The target was ThiS from Bacteroidota, a small sulfur carrier protein of thiamine biosynthesis. The site addressed on it combined loops, short helical stretches and part of a strand, and offered charged side chains, exposed backbone and some hydrophobic surface.

The target sequence was: MQAFDNTDTGEHITVHVNDQIHRVQSGYSVSDLIRQLSLEARQGIALAVNSDVIPLSDWNRTLLNDRDHILIIHATQGG

The starting binder, a nanobody, was: EVQLVESGGGVVQPGGSLRLSCVASRIDYILGLVAWYRQTPGNQRDWLATIDDDGSTNYADSVKGRFTVSRDNAKNTVYLQMNSLRPEDTALYYCRDFDYDYWGQGTLVTVSS

The predicted pose of the binder on its target:
Amino acid sequence: MQAFDNTDTGEHITVHVNDQIHRVQSGYSVSDLIRQLSLEARQGIALAVNSDVIPLSDWNRTLLNDRDHILIIHATQGG
Amino acid sequence: EVQLVESGGGVVQPGGSLRLSCVASRIDYILGLVAWYRQTPGNQRDWLATIDDDGSTNYADSVKGRFTVSRDNAKNTVYLQMNSLRPEDTALYYCRDFDYDYWGQGTLVTVSS
């Protein structure tokens, strides 16, 4: 029953955020991803891309690539 | 306090060319990692091209071969050369400096006969 695949061919990549698949636009930075996830106001967020910790000051200029593995760690106490 | 300023937009026929420019509103701000985006009403901004401080470039597949991003560091200016324009290229075009997430207000490009 796979006669017609999707017709949406936009410029998107796939990343993994805490082992869940997300579709994001090509050209996105880490900051753009954080905004898409509605996390920009949260304190205590640490982030790694492919096991490299990305400090907050670098989020704006760290660009995402297809199949990147993003780990988001909430450093606040459990909730 | 720093805003980017795009210019060069206008009305052009299909197949035509335009060159957009991107500068900072303050002379003392040096453009860093810069990208171009475009947006049509009701849609998110679509990434087009990025140019790094050293001139390295990357392009969205939809514009590869038609658009060229470049920079003139002596003038602190980033350009987007758009060739072989099509009606679907009609949009508001933005530049963005990633270092401090500065954006411009956009310049309108209309491709119509």

Residues were numbered sequentially along each chain, without an antibody numbering scheme. All structures and binding effects described here were inferred by computation rather than observed. Each design was made from, and compared with, the best so far, called the reference. Mutations were always in the binder.

The first design combined Asp53Ala in CDR2 with Asp101Asn in CDR3. Asp53 had no steady contact, whereas Asp101 formed a salt bridge with target Arg35. The predicted verdict was an improved binder, which became the reference. Ala53 made no lasting contact, and Asn101 only grazed Arg35. Elsewhere in the binder, Asp46 gained a hydrogen bond to the target's Gly10 backbone and Asp99 a backbone hydrogen bond to target Asn60, while Phe98 left target Asn60 and Arg61. The Arg35 bridge thus appeared dispensable, though neither mutation could be credited alone.

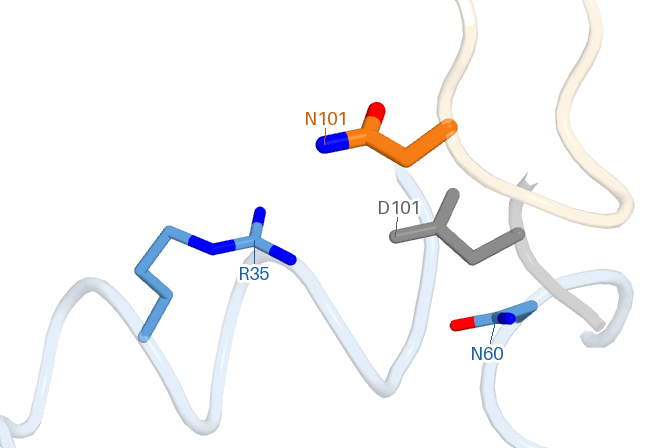
Asp101Asn near target Arg35 and Asn60, with the old side chain gray, the new one orange and target residues blue. Dashes in these pictures mark polar contacts in a single prediction; some don't hold up in repeat predictions, and the text doesn't count them.

Thr50Met in CDR2 was next paired with Phe98Ser in CDR3. Thr50 brushed target Leu63, and Phe98 lay against Ser29 and Leu63. The variant was predicted to be far less able to bind, and no reliable bound arrangement emerged. Losing the ring plausibly removed hydrophobic contact, but the longer methionine could also have interfered.

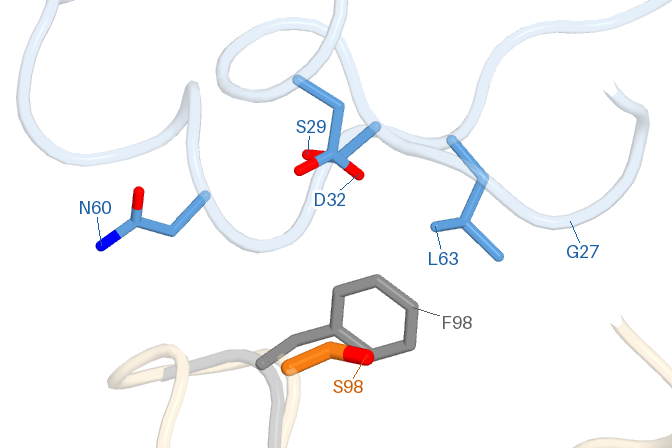
Phe98Ser, overlaid on the reference pose, with target Gly27, Ser29, Asp32, Asn60 and Leu63.

Thr50Val altered only the residue brushing target Leu63, exchanging its hydroxyl for a methyl group. The modelled complex seemed far more loosely bound, with no dependable placement of the binder. So light a contact did not explain this. Since valine nearly matches threonine in shape, the hydroxyl may have supported the binder's own structure.

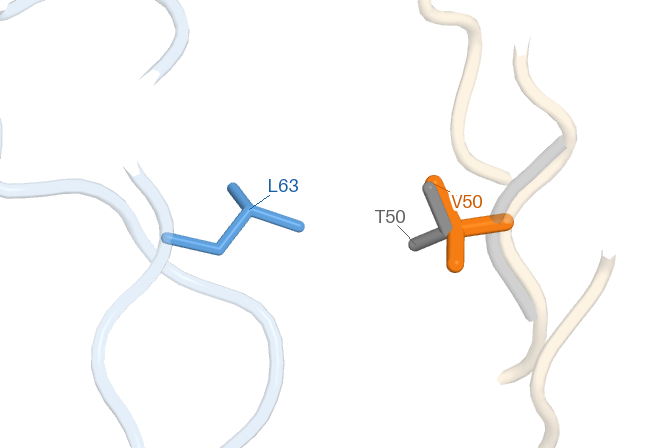
Thr50Val, overlaid on the reference pose, beside target Leu63.

Arg96Ser and Asn101His both changed CDR3. Arg96 formed a salt bridge with target Asp32, despite the like charge of Arg35 nearby, and Asn101 grazed Arg35. Predicted binding deteriorated sharply, and the pose became uncertain. Serine, short and neutral, could not replace the bridge, a likely cause that was not separated from the histidine's effect.

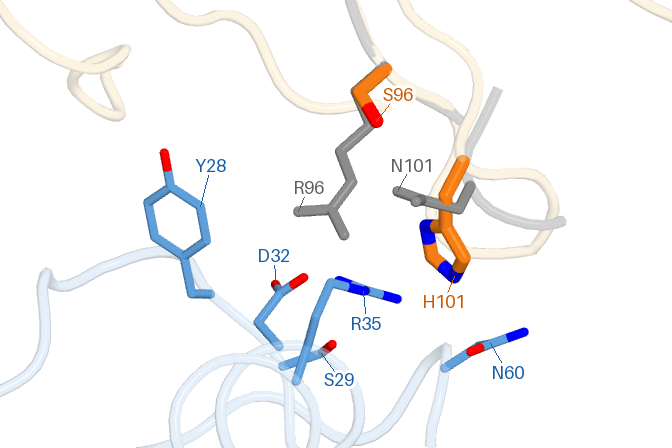
Arg96Ser and Asn101His, overlaid on the reference pose, with target Asp32, Arg35 and Asn60.

Arg96Lys retained a positive charge at the position paired with target Asp32. This mutation was a large setback for predicted binding and left no convincing complex. Charge alone was apparently insufficient: arginine reaches farther, and its flat guanidinium group can engage both oxygens of a carboxylate.

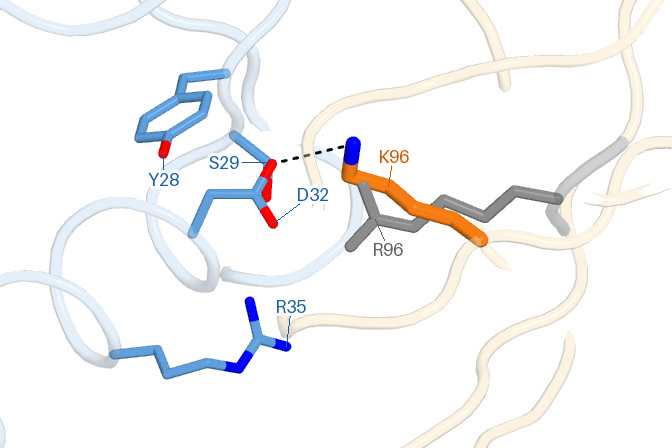
Arg96Lys with target Tyr28, Ser29, Asp32 and Arg35.

Phe98Tyr added a hydroxyl to the ring resting on target Ser29 and Leu63. The upshot was better predicted binding, and this design became the reference. Tyr98 kept those contacts and hydrogen-bonded to the target's Gly27 backbone. Binder Tyr37 gave up its own bond to that backbone, and both it and binder Arg45 lost hold of target Tyr28. Uniting packing and hydrogen bonding in one side chain apparently outweighed those losses.

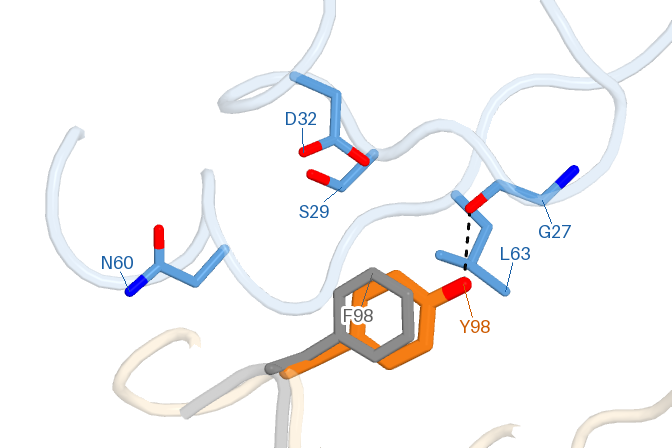
Phe98Tyr with target Gly27, Ser29, Asp32, Asn60 and Leu63.

Thr50Tyr and Arg96Tyr placed aromatic rings at the light contact with target Leu63 and the salt bridge to Asp32. The computed verdict was a severely impaired binder, without a trustworthy pose. Tyrosine could supply neither threonine's compactness nor arginine's charge, and either difference might have sufficed.

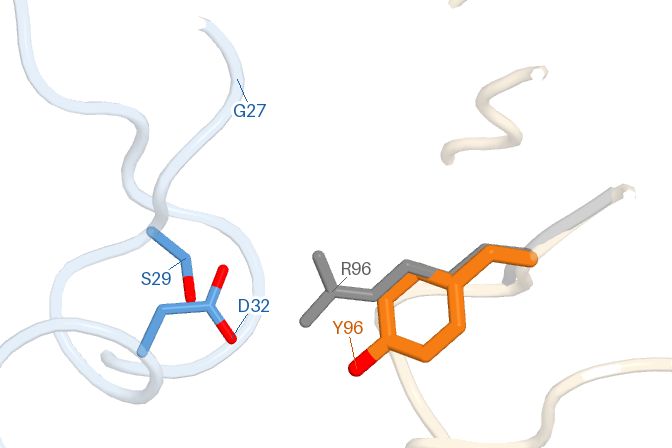
Arg96Tyr, overlaid on the reference pose, with target Gly27, Ser29 and Asp32.

Tyr98Phe was combined with Tyr100Val in CDR3. Tyr98 bonded to target Gly27 and lay on Ser29 and Leu63, while Tyr100 skimmed Asn60. The variant was expected to be less able to bind. Phe98 kept the packing without the hydrogen bond, Val100 had no steady contact, and the earlier interactions of binder Tyr37 and Arg45 returned. Binder Asp52 lost a salt bridge to target Arg61, and Asp99 its bond to Asn60. The result fitted the preference for Tyr98, although Val100 may have contributed.

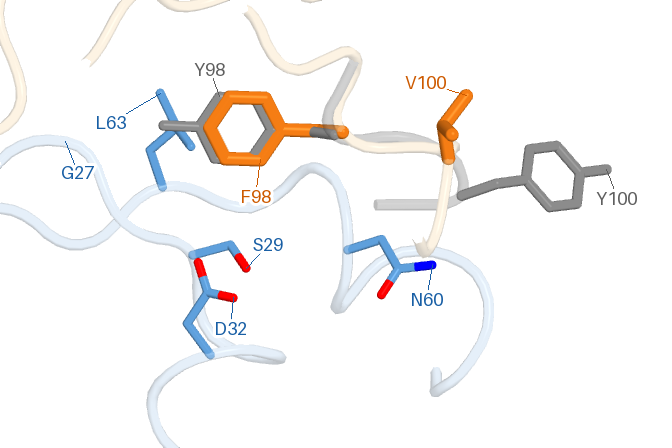
Tyr98Phe and Tyr100Val with target Gly27, Ser29, Asp32, Asn60 and Leu63.

Ala53Glu and Asn58Arg lengthened two CDR2 residues that had no steady target contact. The modelled complex seemed more tightly bound, and both mutations passed into the new reference. Glu53 formed a salt bridge with target Arg61, replacing that of binder Asp52. Arg58 lay against target Leu63 and hydrogen-bonded to Asn65. Greater reach probably helped, but the gain could not be apportioned between them.

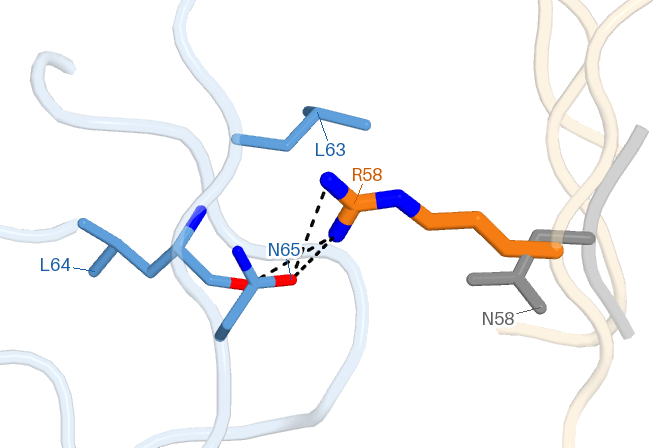
Asn58Arg with target Leu63, Leu64 and Asn65.

Leu33Ser in CDR1 accompanied Asp99Gly in CDR3. Leu33 rested on target Arg61 and Leu63, while Asp99 made a backbone hydrogen bond to Asn60 and a salt bridge to Arg61. Computed binding fell steeply, and the binder could not be placed reliably. The pair removed hydrophobic surface and a complementary charge, and glycine may also have loosened the loop.

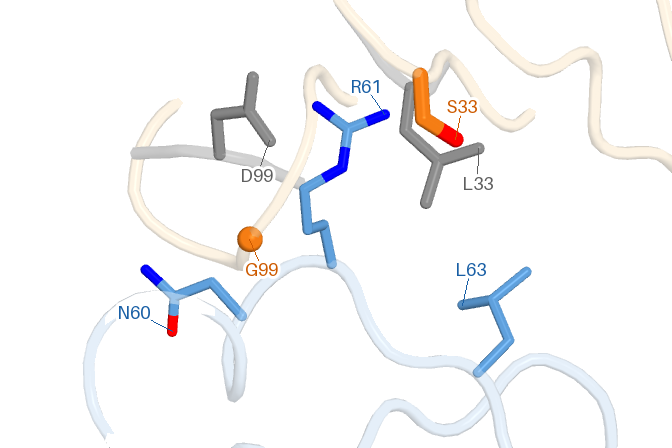
Asp99Gly and Leu33Ser, overlaid on the reference pose, with target Asn60, Arg61 and Leu63.

Leu33Phe and Arg58Lys changed two residues touching target Leu63, the first also contacting Arg61 and the second Asn65. Together they were a major setback for predicted binding. Phe33 retained leucine's partners, and Lys58 kept the Asn65 hydrogen bond but left Leu63. These modest differences did not account for so large a decline, though the rigid ring may have fitted poorly.

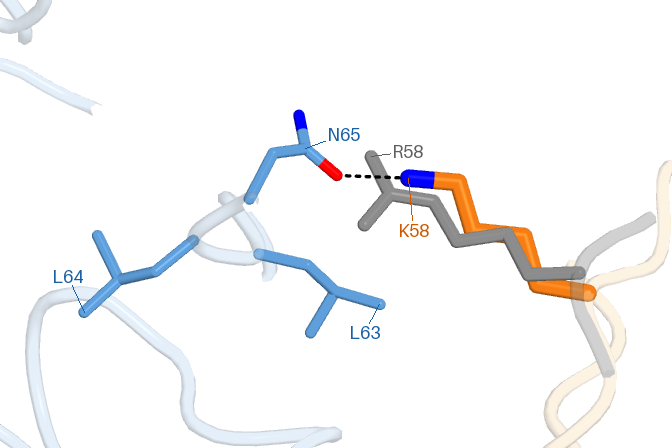
Arg58Lys with target Leu63, Leu64 and Asn65.

Arg58Leu and Asp99Phe put hydrophobic residues in place of the charged ones that engaged target Leu63 and Asn65, and Asn60 and Arg61, respectively. In the prediction, this variant bound far worse. Leu58 only skimmed Leu63 and lost Asn65. Phe99 kept the backbone bond and lay against Asn60 and Arg61, without a salt bridge, while binder Ser62 gained a backbone bond to target Glu11. The additions seemingly did not repay the lost polar interactions.

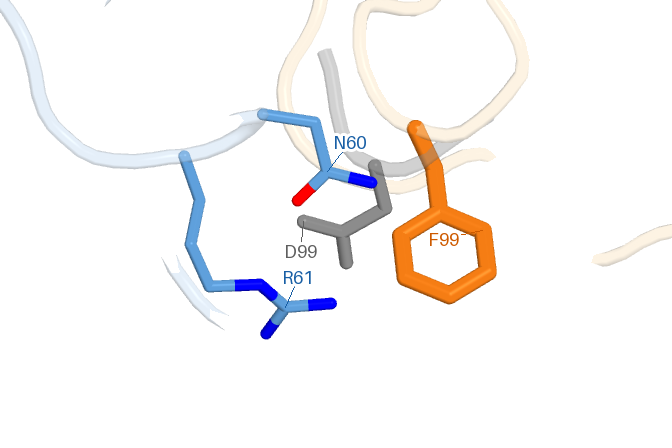
Asp99Phe with target Asn60 and Arg61.

Arg58Tyr and Asp99Leu replaced the same partners of target Leu63, Asn65, Asn60 and Arg61. The predicted verdict was a greatly impaired binder, with no credible bound arrangement. Leucine could not pair with Arg61, and tyrosine may have lacked the flexibility to reach Asn65, but their effects were not separable.

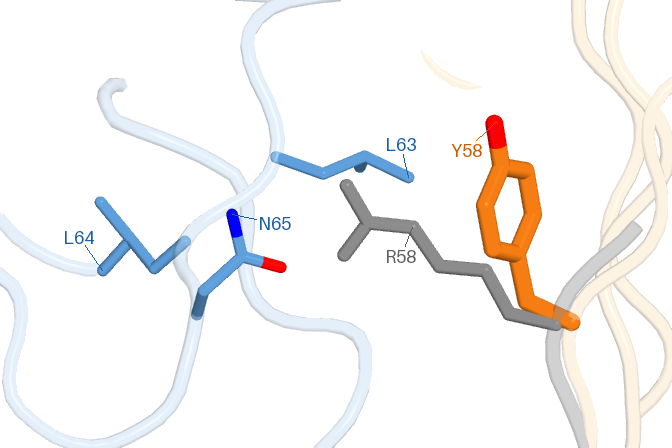
Arg58Tyr, overlaid on the reference pose, with target Leu63, Leu64 and Asn65.

Arg58Lys was then made alone, at the contact with target Leu63 and Asn65. It was predicted to leave the binder about as able to bind, and the reference stayed unchanged. Lys58 retained the Asn65 hydrogen bond without touching Leu63, suggesting that this packing was dispensable. By inference, the earlier decline with Leu33Phe and Arg58Lys depended mainly on the phenylalanine.

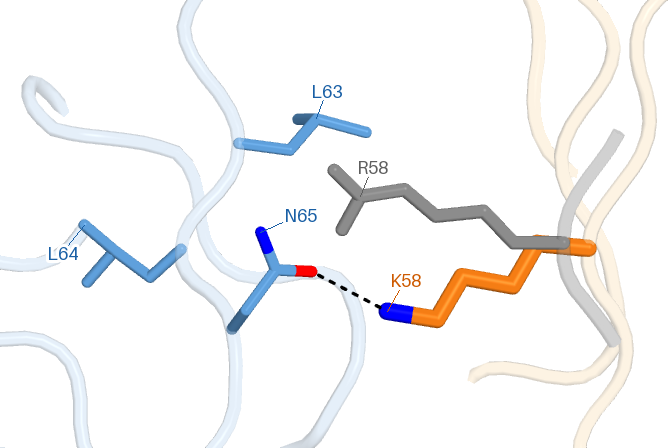
Arg58Lys with target Leu63, Leu64 and Asn65.

Thr50Glu was paired with Tyr98Met. Thr50 brushed target Leu63, and Tyr98 engaged Gly27, Ser29 and Leu63. The computed complex seemed much more loosely bound and had no well-defined pose. A carboxylate beside hydrophobic Leu63 could have been costly, as could the loss of tyrosine's ring and hydroxyl.

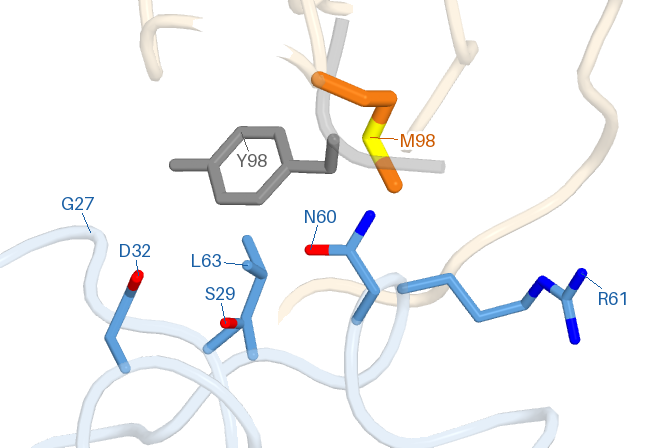
Tyr98Met with target Gly27, Ser29, Asp32, Asn60, Arg61 and Leu63.

Tyr98Leu substituted an aliphatic side chain for the ring that bonded to target Gly27 and covered Ser29 and Leu63. Predicted binding deteriorated. Leu98 lost the hydrogen bond and merely grazed Ser29, Asn60 and Leu63. Hydrophobicity alone apparently could not replace tyrosine's length, flat face and polar tip.

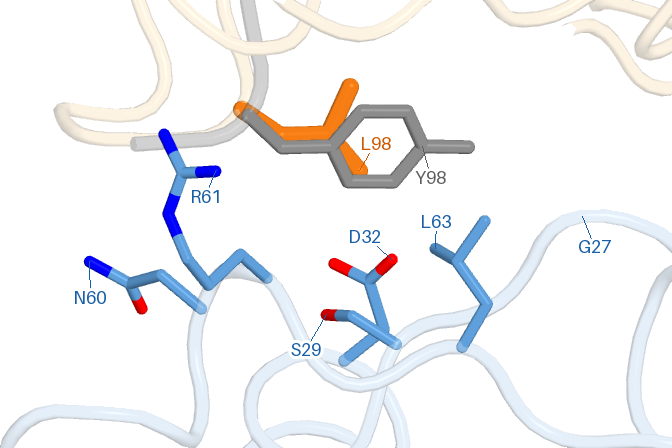
Tyr98Leu with target Gly27, Ser29, Asp32, Asn60, Arg61 and Leu63.

Leu33Tyr enlarged the residue lying across target Arg61 and Leu63. It was a setback for modelled binding. Tyr33 stayed on Arg61 but lost Leu63. Because phenylalanine had touched both and still fared poorly, the likelier explanation was that this space suited a compact, branched side chain better than a ring.

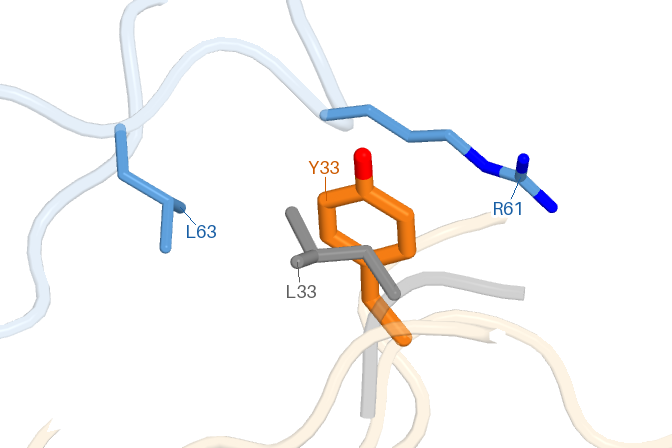
Leu33Tyr with target Arg61 and Leu63.

Leu33Tyr was also combined with Asp99Asn, changing the contact with target Arg61 and Leu63 together with the residue bonded to Asn60 and Arg61. This variant was predicted to bind far worse than the reference. Tyr33 now rested on Leu63 alone, and Asn99 kept the backbone bond but lost the salt bridge. The decline exceeded that of Leu33Tyr alone, suggesting that the charge of Asp99 mattered.

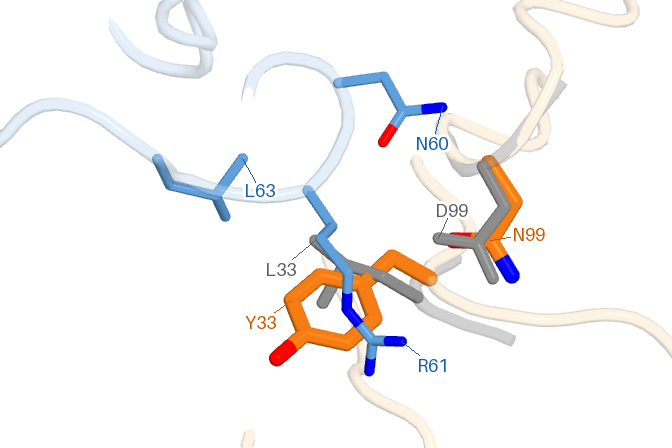
Leu33Tyr and Asp99Asn with target Asn60, Arg61 and Leu63.

The best design overall was the reference established by Ala53Glu and Asn58Arg. It differed from the start by Asp53Glu, Asn58Arg, Phe98Tyr and Asp101Asn, and was predicted to bind far better, although its interface was modelled with only moderate confidence.

Its sequence was: EVQLVESGGGVVQPGGSLRLSCVASRIDYILGLVAWYRQTPGNQRDWLATIDEDGSTRYADSVKGRFTVSRDNAKNTVYLQMNSLRPEDTALYYCRDYDYNYWGQGTLVTVSS

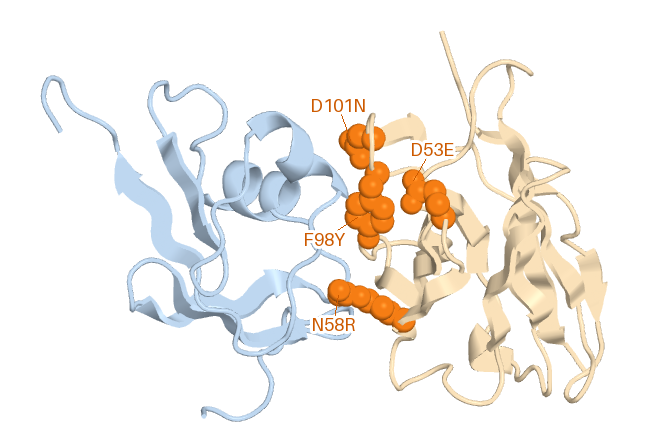
The whole final complex, with the target pale blue, the binder pale orange and side chains that differ from the start as orange spheres.

The predictions favored a binder that covered target Leu63 with well-fitted side chains and satisfied the polar groups around it. Binder position 33 preferred leucine, and position 98 preferred tyrosine, whose ring lay on Ser29 and Leu63 while it bonded to the Gly27 backbone. Target Asp32 called for arginine at 96. Target Arg61 was met by the carboxylates of Asp99 and Glu53, the latter tested only alongside another mutation, and target Asn65 by a long donor at 58, either arginine or lysine. In the binder's framework, Arg45 and Trp47 made backbone hydrogen bonds with target Gln25, and Trp47 lay on Ser26 and Gly27, but neither was varied.

The predictions argued against rings at 33, aliphatic residues at 98, neutral residues at 99 and even conservative replacement of Arg96 or the lightly contacting Thr50. A salt bridge to target Arg35 appeared unnecessary, whereas designs that gave up the bridge from Arg96 to Asp32 or from Asp99 to Arg61 were consistently disfavored.